Client: The target is peptidyl-prolyl cis-trans isomerase C, an enzyme that helps peptide bonds before proline switch between cis and trans. The binder is a nanobody. These are the two sequences.

Target: MFGWNKKKKTASARHILVSDREQCEALKAVIEAGADFAEVAKQHSTCPSGKNGGDLGSFRERQMVKEFNDVVFSAELHKVHGPVKTQFGYHLIEITERSTDK
Starting nanobody: QVQLVESGGGSVQAGGSLRLSCAASGKISSDALLGWFRQAPGKEREGVAALNLGYGRTYYADSVKGRFTVSLDNAKNTVYLQMNSLKPEDTALYYCAAIERRYGGGQYIGSEVYWGQGTQVTVSA

The predicted pose of the binder on its target:
Amino acid sequence: MFGWNKKKKTASARHILVSDREQCEALKAVIEAGADFAEVAKQHSTCPSGKNGGDLGSFRERQMVKEFNDVVFSAELHKVHGPVKTQFGYHLIEITERSTDK
Amino acid sequence: QVQLVESGGGSVQAGGSLRLSCAASGKISSDALLGWFRQAPGKEREGVAALNLGYGRTYYADSVKGRFTVSLDNAKNTVYLQMNSLKPEDTALYYCAAIERRYGGGQYIGSEVYWGQGTQVTVSA
């Protein structure tokens, strides 16, 4: 076995980015009432990932901005979190996988 | 711009029914997300039911599924919430909202939320 690099934590998540907190809360509430996260992302997210249902794929710890990163690496999996404020606006985030929770 | 006005709230005994109306002052976009929300004293606002016109689907919170029905009358620009088998825990201020996509130069530039002012529903034991 060759030497092991120190591994960073990884996670997979999807998100919806909007510019307004009230909009973000309204979208969260309709998703909690059963609306499909991916459909809402395609319709209302301003991030390019919205085209793919908000899917961000897998990423390493600290790859995303701090506020986003802190939620992804601490919050409950498979639950919608937010609004999370970043320099880009307000996010709804669902963590689908995290290396520390496998 | 869309203005929304709710009506139909009131007091009923448990087991009763009410129909809430949400009249829109302008044309509702064919891809709008229309929703009913509620807020009880000391609680956060929660989603109750939604109608996603873009995908032609309706959604209901688990707590109201089978008891509440959301619908749209296009001719009247009015969204309805039929509430049956009401329970004391349904007591809340009920809001309708429309979430509409905005376009500039033919490109999506984000969405806006339009809220009604709310109508009170009180369910006594």

Where does the binder sit, and how firm is the evidence?

Consultant: Everything here, structures and outcomes alike, is computed by a model, and no experiment has checked it. The modelled site is mostly two helical stretches of the target, one from Glu22 to Ala33 and one from Glu39 to His44, with nearby loop residues such as Gly34, Ala35 and Thr46. The first offers a greasy strip, Ala26, Ala29 and Val30; the second is more polar, with Glu39, Gln43 and His44. The binder reaches them with all three CDRs and some framework residues. Each trial changes the best design so far, the parent, which at first is the starting nanobody.

Client: Trial 1 pairs Y59N in CDR2 with I99S in CDR3. Tyr59 packs on the target's Gly34 and Ala35 and hydrogen-bonds to its Glu39, while Ile99 packs on Ala26, Leu27 and His44. How does the pair fare?

Consultant: It is predicted to impair binding strongly, so the parent stays. The model offers no trustworthy placement for either new side chain. Both replacements are smaller and more polar, so lost packing is a likely reason, but the trial cannot divide the blame.

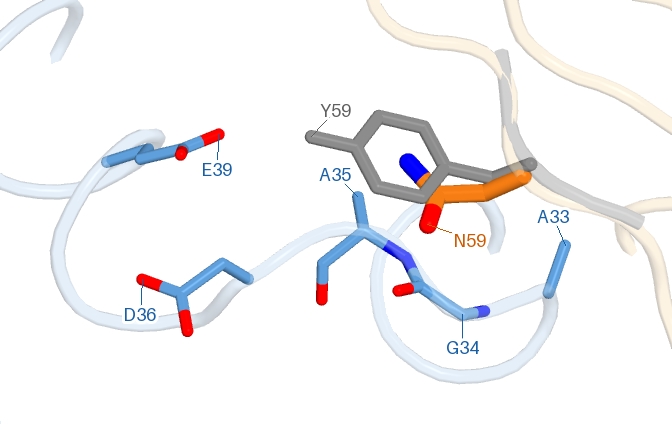
Y59N laid onto the earlier design's pose, with the old side chain in gray, the new one in orange and the target's Ala33, Gly34, Ala35, Asp36 and Glu39 in blue. Here and below, any dashes link polar atoms that lie close in one sampled model; the text counts only contacts that most of the models share.

Client: Trial 2 is a single change in CDR2, Y55D. Tyr55 packs on the target's Glu39 and Gln43. What does aspartate do there?

Consultant: Binding is predicted to be impaired, plainly though not drastically, and the parent is kept. Asp55 holds no steady contact with the target. Nearby, the binder's Arg57 loses its packing and salt bridge with Glu39, and Tyr59 loses its hydrogen bond to the same residue, although Arg101 now packs on Gln43. A probable cause is that aspartate gives up the aromatic ring and brings a negative charge to a spot beside the acidic Glu39.

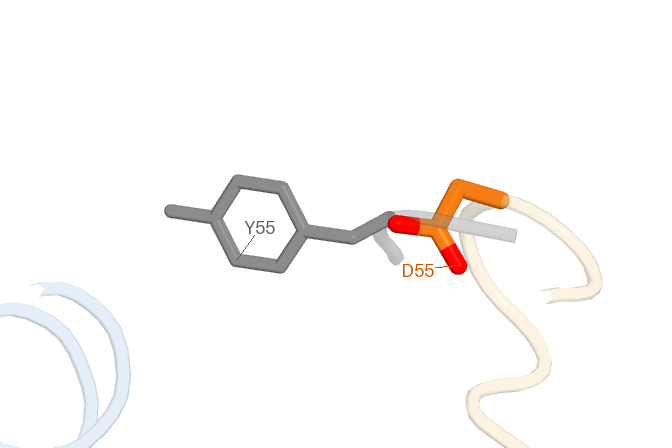
Y55D, with the earlier binder laid onto the new pose and no target residue close enough to be drawn.

Client: Trial 3 joins Y59V in CDR2 to R101L in CDR3. Tyr59 has the contacts described before, with Gly34, Ala35 and Glu39; Arg101's side chain hydrogen-bonds to the backbone of the target's Gln43. What is the verdict?

Consultant: The pair is predicted to impair binding by a wide margin, and the parent does not change. Neither new residue can be placed reliably. Valine and leucine have no side-chain group able to hydrogen-bond, which may be why, but the two effects remain tangled.

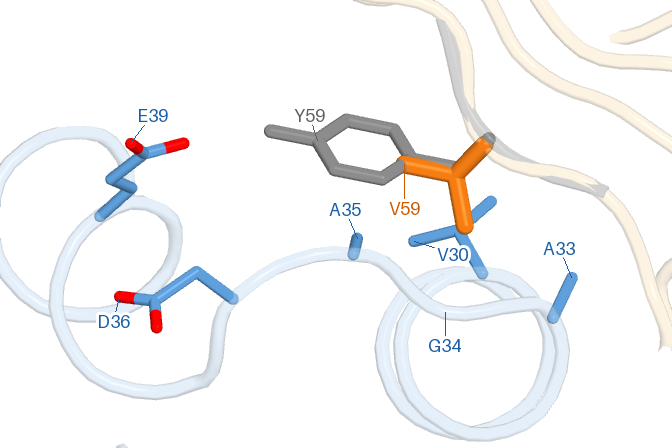
Y59V laid onto the earlier design's pose, near the target's Val30, Ala33, Gly34, Ala35, Asp36 and Glu39.

Client: Trial 4 is Y108L, in CDR3. Tyr108 packs on the target's His44, and its side chain hydrogen-bonds to that residue's backbone. Does leucine serve?

Consultant: Not as well: the change is predicted to impair binding, and the parent stands. Leu108 still packs on His44 but makes no hydrogen bond. Elsewhere, the binder's Arg45 loses its salt bridge with Glu22 and Ala61 its packing on Ala33, while Ser111 gains packing on Gln23. Losing the aromatic ring is a plausible reason; this trial alone cannot weigh it against the lost hydrogen bond.

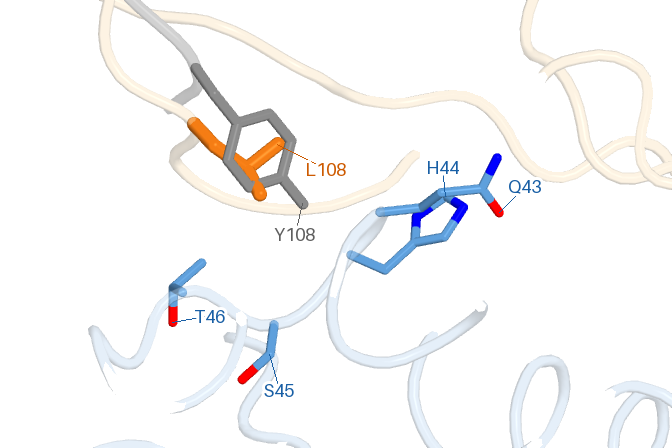
Y108L beside the target's Gln43, His44, Ser45 and Thr46.

Client: Trial 5 puts Y108F together with S111D, both in CDR3. Tyr108 is as just described, and Ser111 packs on and hydrogen-bonds to His44. What follows?

Consultant: A strong impairment of binding is predicted, leaving the parent in place. The model settles on no dependable position for either residue. Phenylalanine keeps the ring, whereas aspartate adds a charge, so aspartate is the likelier culprit, though the pairing leaves that unproven.

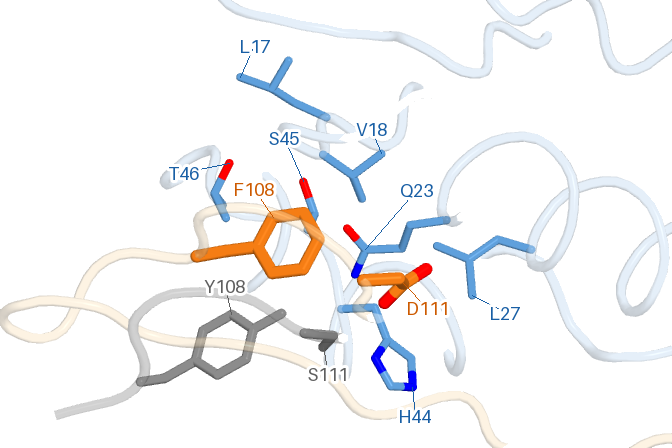
Y108F and S111D laid onto the earlier design's pose, near the target's Leu17, Val18, Gln23, Leu27, His44, Ser45 and Thr46.

Client: Trial 6 is S111H alone. Ser111 still has its packing and hydrogen bond with the target's His44. How is histidine received?

Consultant: Poorly: it is predicted to impair binding strongly, and the parent is unchanged. No new contacts can be read with confidence. Histidine is much bulkier than serine, so crowding is a reasonable guess.

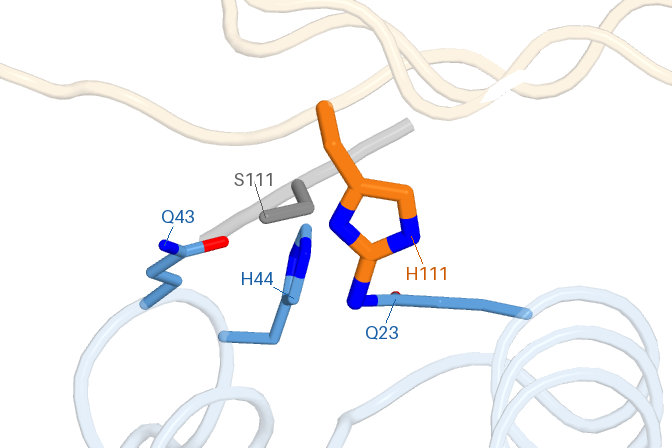
S111H beside the target's Gln23, Gln43 and His44.

Client: Trial 7 combines S111T with V113L in CDR3. Ser111 touches His44 as before, and Val113 packs on the target's Glu22 and Gln23. What happens here?

Consultant: This pair is predicted to improve binding, and both changes carry forward into a new parent. Thr111 keeps the hydrogen bond to His44, packs on Gln23 and hydrogen-bonds to it through its own backbone. Leu113 packs on Glu22, Gln23 and also Ala26, while the binder's Trp115 gives up its packing on Ala26. Both new side chains are slightly larger and greasier, which probably helps them cover the helix, but the credit is shared.

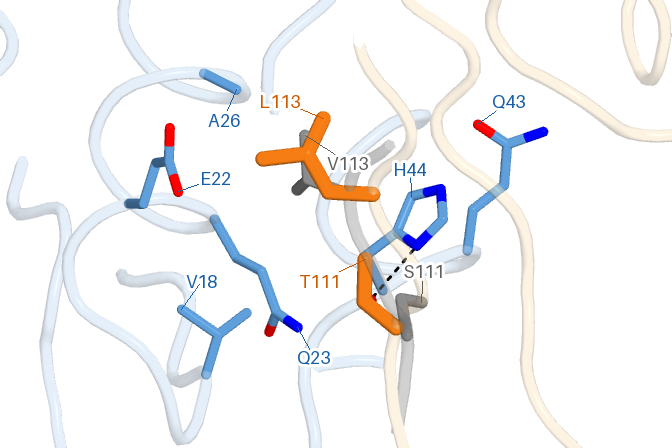
S111T and V113L beside the target's Val18, Glu22, Gln23, Ala26, Gln43 and His44.

Client: Trial 8 starts from that parent and makes Y108F and I109R in CDR3. Tyr108 packs on His44 and hydrogen-bonds to its backbone; Ile109 has no steady contact with the target. Where does this lead?

Consultant: To another predicted improvement in binding, so both changes join the parent. Phe108 packs on His44 and Thr46 without the old hydrogen bond, and Arg109 makes no steady contact. Taken with Y108L, this suggests that the ring counts for more than the hydrogen bond at position 108. What Arg109 contributes, if anything, the contacts do not show.

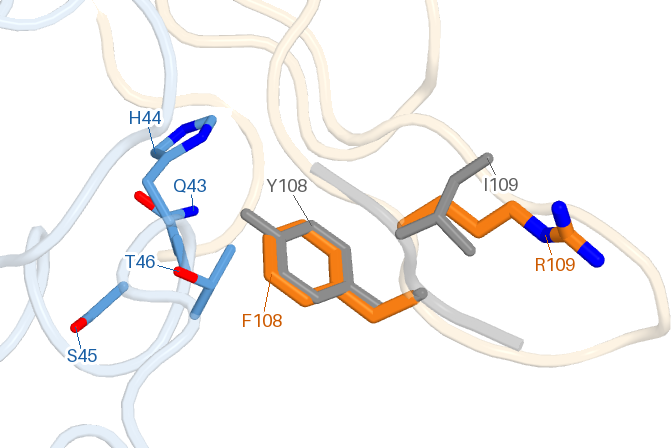
Y108F and I109R, with the target's Gln43, His44, Ser45 and Thr46.

Client: Trial 9 sets asparagine at two CDR3 positions, R101N and T111N. In the present parent, Arg101 packs on Gln43 as well as hydrogen-bonding to its backbone, and Thr111 holds Gln23 and His44. What is the result?

Consultant: Binding is predicted to be strongly impaired, and the parent remains. Neither asparagine has a position worth reading. Asparagine is much shorter than arginine, so lost reach at 101 may matter, but the change at 111 could be equally to blame.

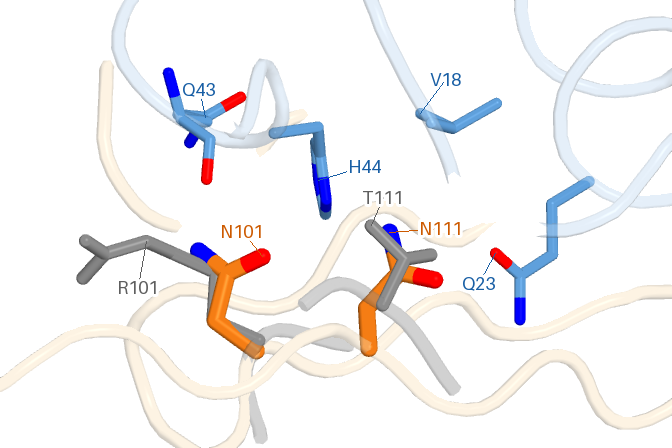
R101N and T111N laid onto the earlier design's pose, near the target's Val18, Gln23, Gln43 and His44.

Client: Trial 10 tests position 101 by itself, with R101E. Arg101 has the same packing and hydrogen bond with the target's Gln43. Can glutamate stand in?

Consultant: The prediction is a strong impairment of binding, so the parent keeps its arginine. Glu101 has no reliable modelled placement. It is shorter and reverses the charge, which likely costs the contact with Gln43. With nothing else altered, the loss belongs to this change.

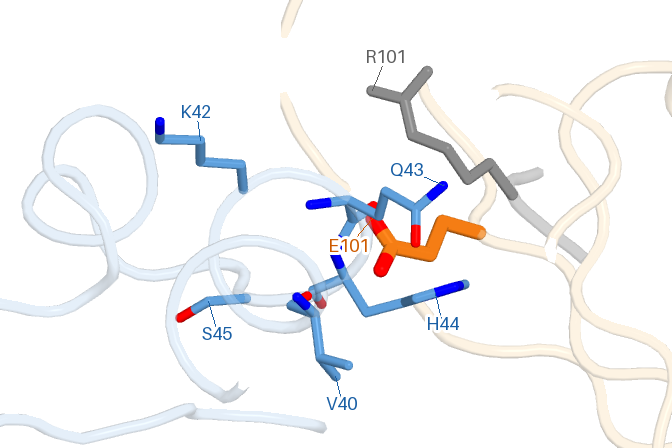
R101E laid onto the earlier design's pose, near the target's Val40, Lys42, Gln43, His44 and Ser45.

Client: Trial 11 moves to CDR1 with D31Y. Asp31 only grazes the target's Gln43. Does a large aromatic residue suit this edge?

Consultant: It is predicted to impair binding strongly, and the parent holds. Tyr31 cannot be placed with confidence. So slight an old contact does not explain so large a loss; tyrosine's extra bulk is one possibility.

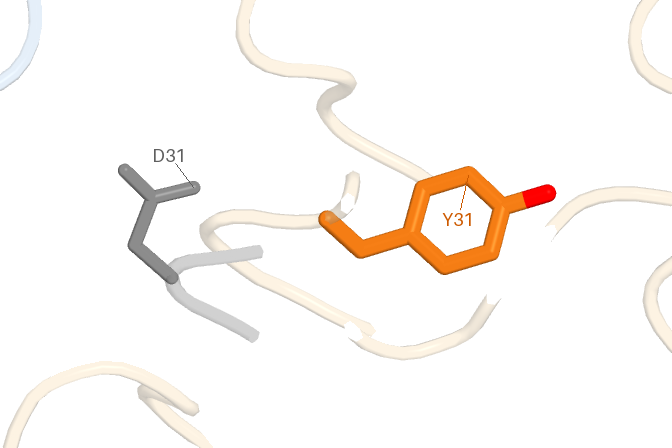
D31Y laid onto the earlier design's pose, with no target residue close enough to be drawn.

Client: Trial 12 pairs E100M with L113V, both in CDR3. Glu100 merely brushes His44, and Leu113 packs on the target's Glu22, Gln23 and Ala26. What changes?

Consultant: Very little: the pair is predicted to leave binding about the same, and the parent is retained. Met100 still only brushes His44, and Val113 packs on Gln23 and Ala26 but no longer on Glu22. Valine and leucine are both greasy, which may be why the swap is tolerated.

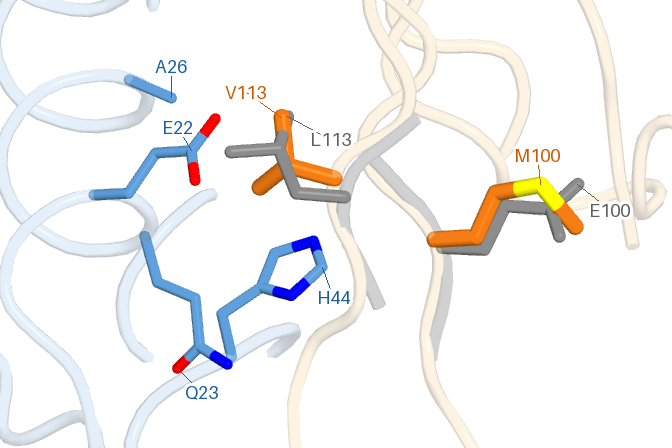
E100M and L113V beside the target's Glu22, Gln23, Ala26 and His44.

Client: Trial 13 makes Y55F in CDR2 and R101P in CDR3. Tyr55 packs on Glu39 and Gln43; Arg101 packs on Gln43 and hydrogen-bonds to its backbone. How does the design respond?

Consultant: Badly, with binding predicted to be strongly impaired and the parent unchanged. Phe55 packs on the same two target residues, but Pro101 packs on His44 instead and loses Gln43. Proline lacks arginine's long polar chain, so it is the likelier cause, as R101E also suggests. Y55F is not cleared, however.

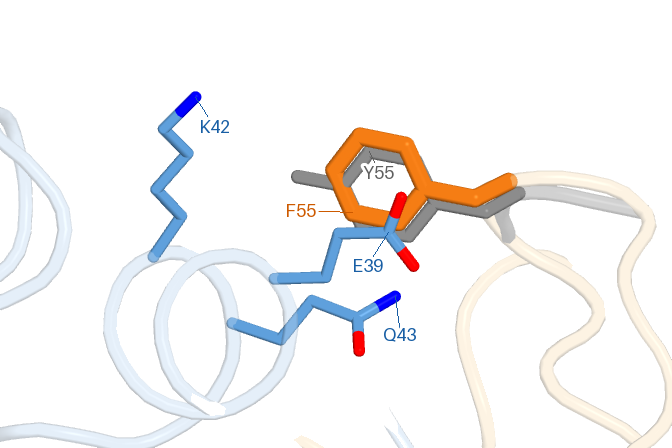
Y55F beside the target's Glu39, Lys42 and Gln43.

Client: Trial 14 brings in two serines, Y55S in CDR2 and L113S in CDR3. Tyr55 packs on Glu39 and Gln43, and Leu113 on Glu22, Gln23 and Ala26. What is expected?

Consultant: Together they are predicted to impair binding strongly, and neither is carried forward. The model is unsure where both serines lie. Two packing side chains give way to small polar ones, a probable reason, with the shares unknown.

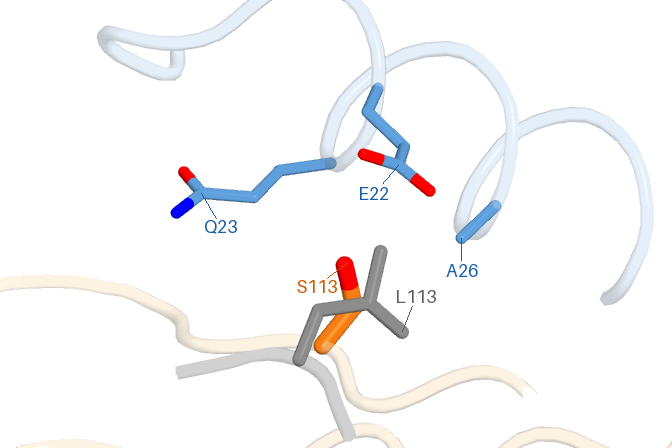
L113S beside the target's Glu22, Gln23 and Ala26.

Client: Trial 15 is Y55W with F108S. Tyr55 has its usual packing on Glu39 and Gln43, and Phe108 packs on the target's His44 and Thr46. Does this combination hold up?

Consultant: No; a strong impairment of binding is predicted, and the parent stays. Trp55 makes only light contact with Glu39 and Gln43, and the binder's Arg57 loses its packing on Glu39. Ser108's side chain gains a hydrogen bond to the backbone of Gln43, which apparently does not make up for the lost ring. The contribution of each change stays open.

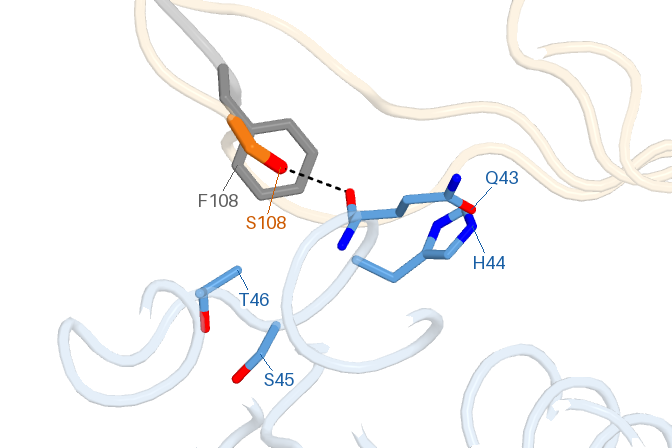
F108S beside the target's Gln43, His44, Ser45 and Thr46.

Client: Trial 16 combines Y59R in CDR2 with F108W in CDR3. Tyr59 packs on Gly34 and Ala35 and hydrogen-bonds to Glu39; Phe108 packs on His44 and Thr46. What does the model say?

Consultant: Again binding is predicted to be impaired by a wide margin, and the parent is kept. Neither residue has a pose to rely on. Arginine's charge might have suited Glu39, so the contacts give no clear reason, and either change could be responsible.

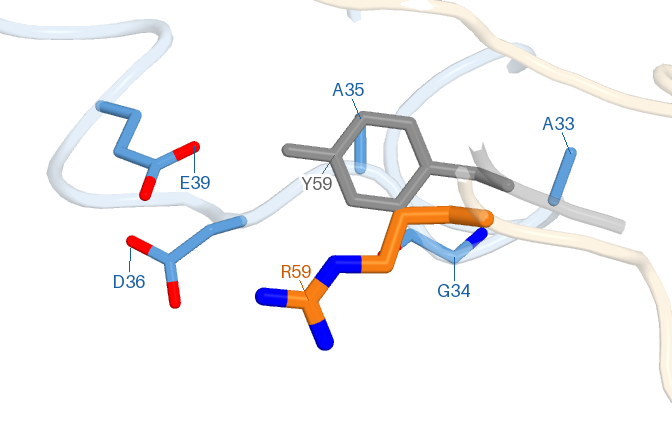
Y59R beside the target's Ala33, Gly34, Ala35, Asp36 and Glu39.

Client: Trial 17 is N52V, in CDR2. Asn52 hydrogen-bonds to the target's Gln43. Is valine an acceptable replacement?

Consultant: It is predicted to impair binding strongly, so asparagine remains in the parent. Val52 has no dependable placement. Its side chain cannot hydrogen-bond, which probably leaves Gln43 unsatisfied, and here the change stands alone.

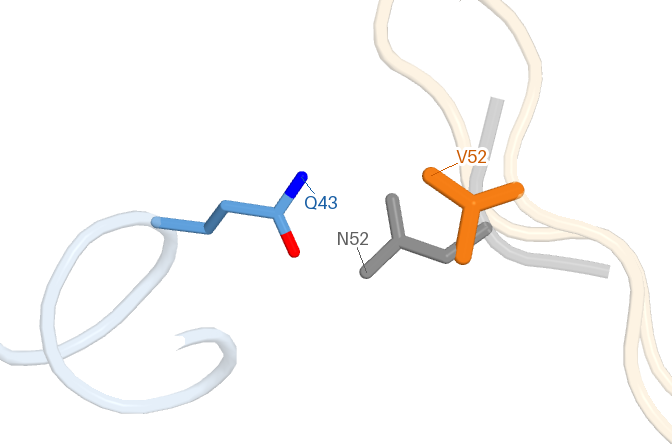
N52V laid onto the earlier design's pose, near the target's Gln43.

Client: Trial 18 is L33I, in CDR1. Leu33 packs on the target's Val30. What does so small a swap do?

Consultant: It is predicted to improve binding, and Ile33 enters the parent. Ile33 packs on Val30 just as leucine does, so the listed contacts do not explain the gain. The two side chains differ only in shape, and a better fit is a guess.

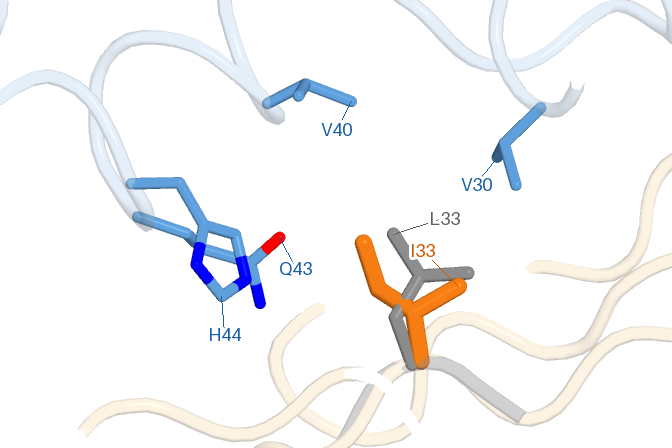
L33I beside the target's Val30, Val40, Gln43 and His44.

Client: Which design is best overall, then?

Consultant: The one from this last trial. It carries L33I, Y108F, I109R, S111T and V113L, and is predicted to bind far better than the starting nanobody, with a confidently modelled interface.

Final nanobody: QVQLVESGGGSVQAGGSLRLSCAASGKISSDAILGWFRQAPGKEREGVAALNLGYGRTYYADSVKGRFTVSLDNAKNTVYLQMNSLKPEDTALYYCAAIERRYGGGQFRGTELYWGQGTQVTVSA

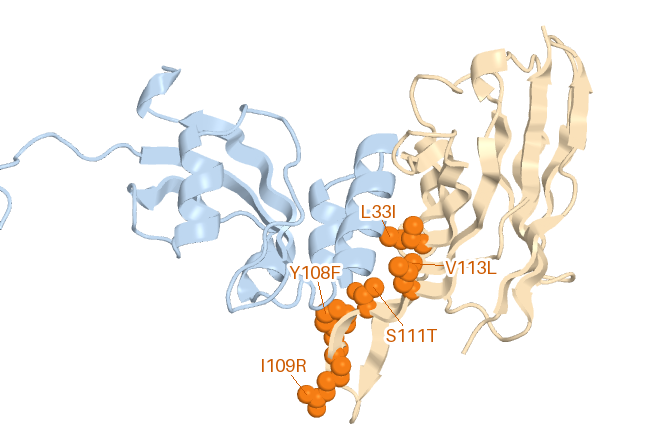
The whole final complex, with the target in pale blue, the binder in pale orange and the side chains that differ from the start as orange spheres.

Client: What does this target want from a binder?

Consultant: The predictions favor polar side chains that reach Gln43. Asn52 and Arg101 both do so, and single changes to valine and glutamate, respectively, are strongly unfavorable. Position 108 calls for an aromatic ring against His44: phenylalanine is carried forward, though alongside I109R, leucine alone is worse, and tryptophan is unresolved.

Along the first helix, position 113 favors a greasy residue, leucine or valine, over Gln23 and Ala26. Position 111 favors small threonine, which touches Gln23 and His44; histidine alone does badly, and aspartate and asparagine fail only in pairs. At position 33, isoleucine is favored over leucine against Val30.

Around Glu39, the final model keeps Tyr55, Tyr59 and the Arg57 salt bridge. Aspartate at 55 is unfavorable by itself. Every other change at 55 or 59 fails in company, so keeping both tyrosines is the cautious choice rather than a proven need. Arg57 is never varied.

What to avoid, then, is negative charge beside Glu39, loss of the polar contacts to Gln43, bulk at position 111, and tyrosine at position 31.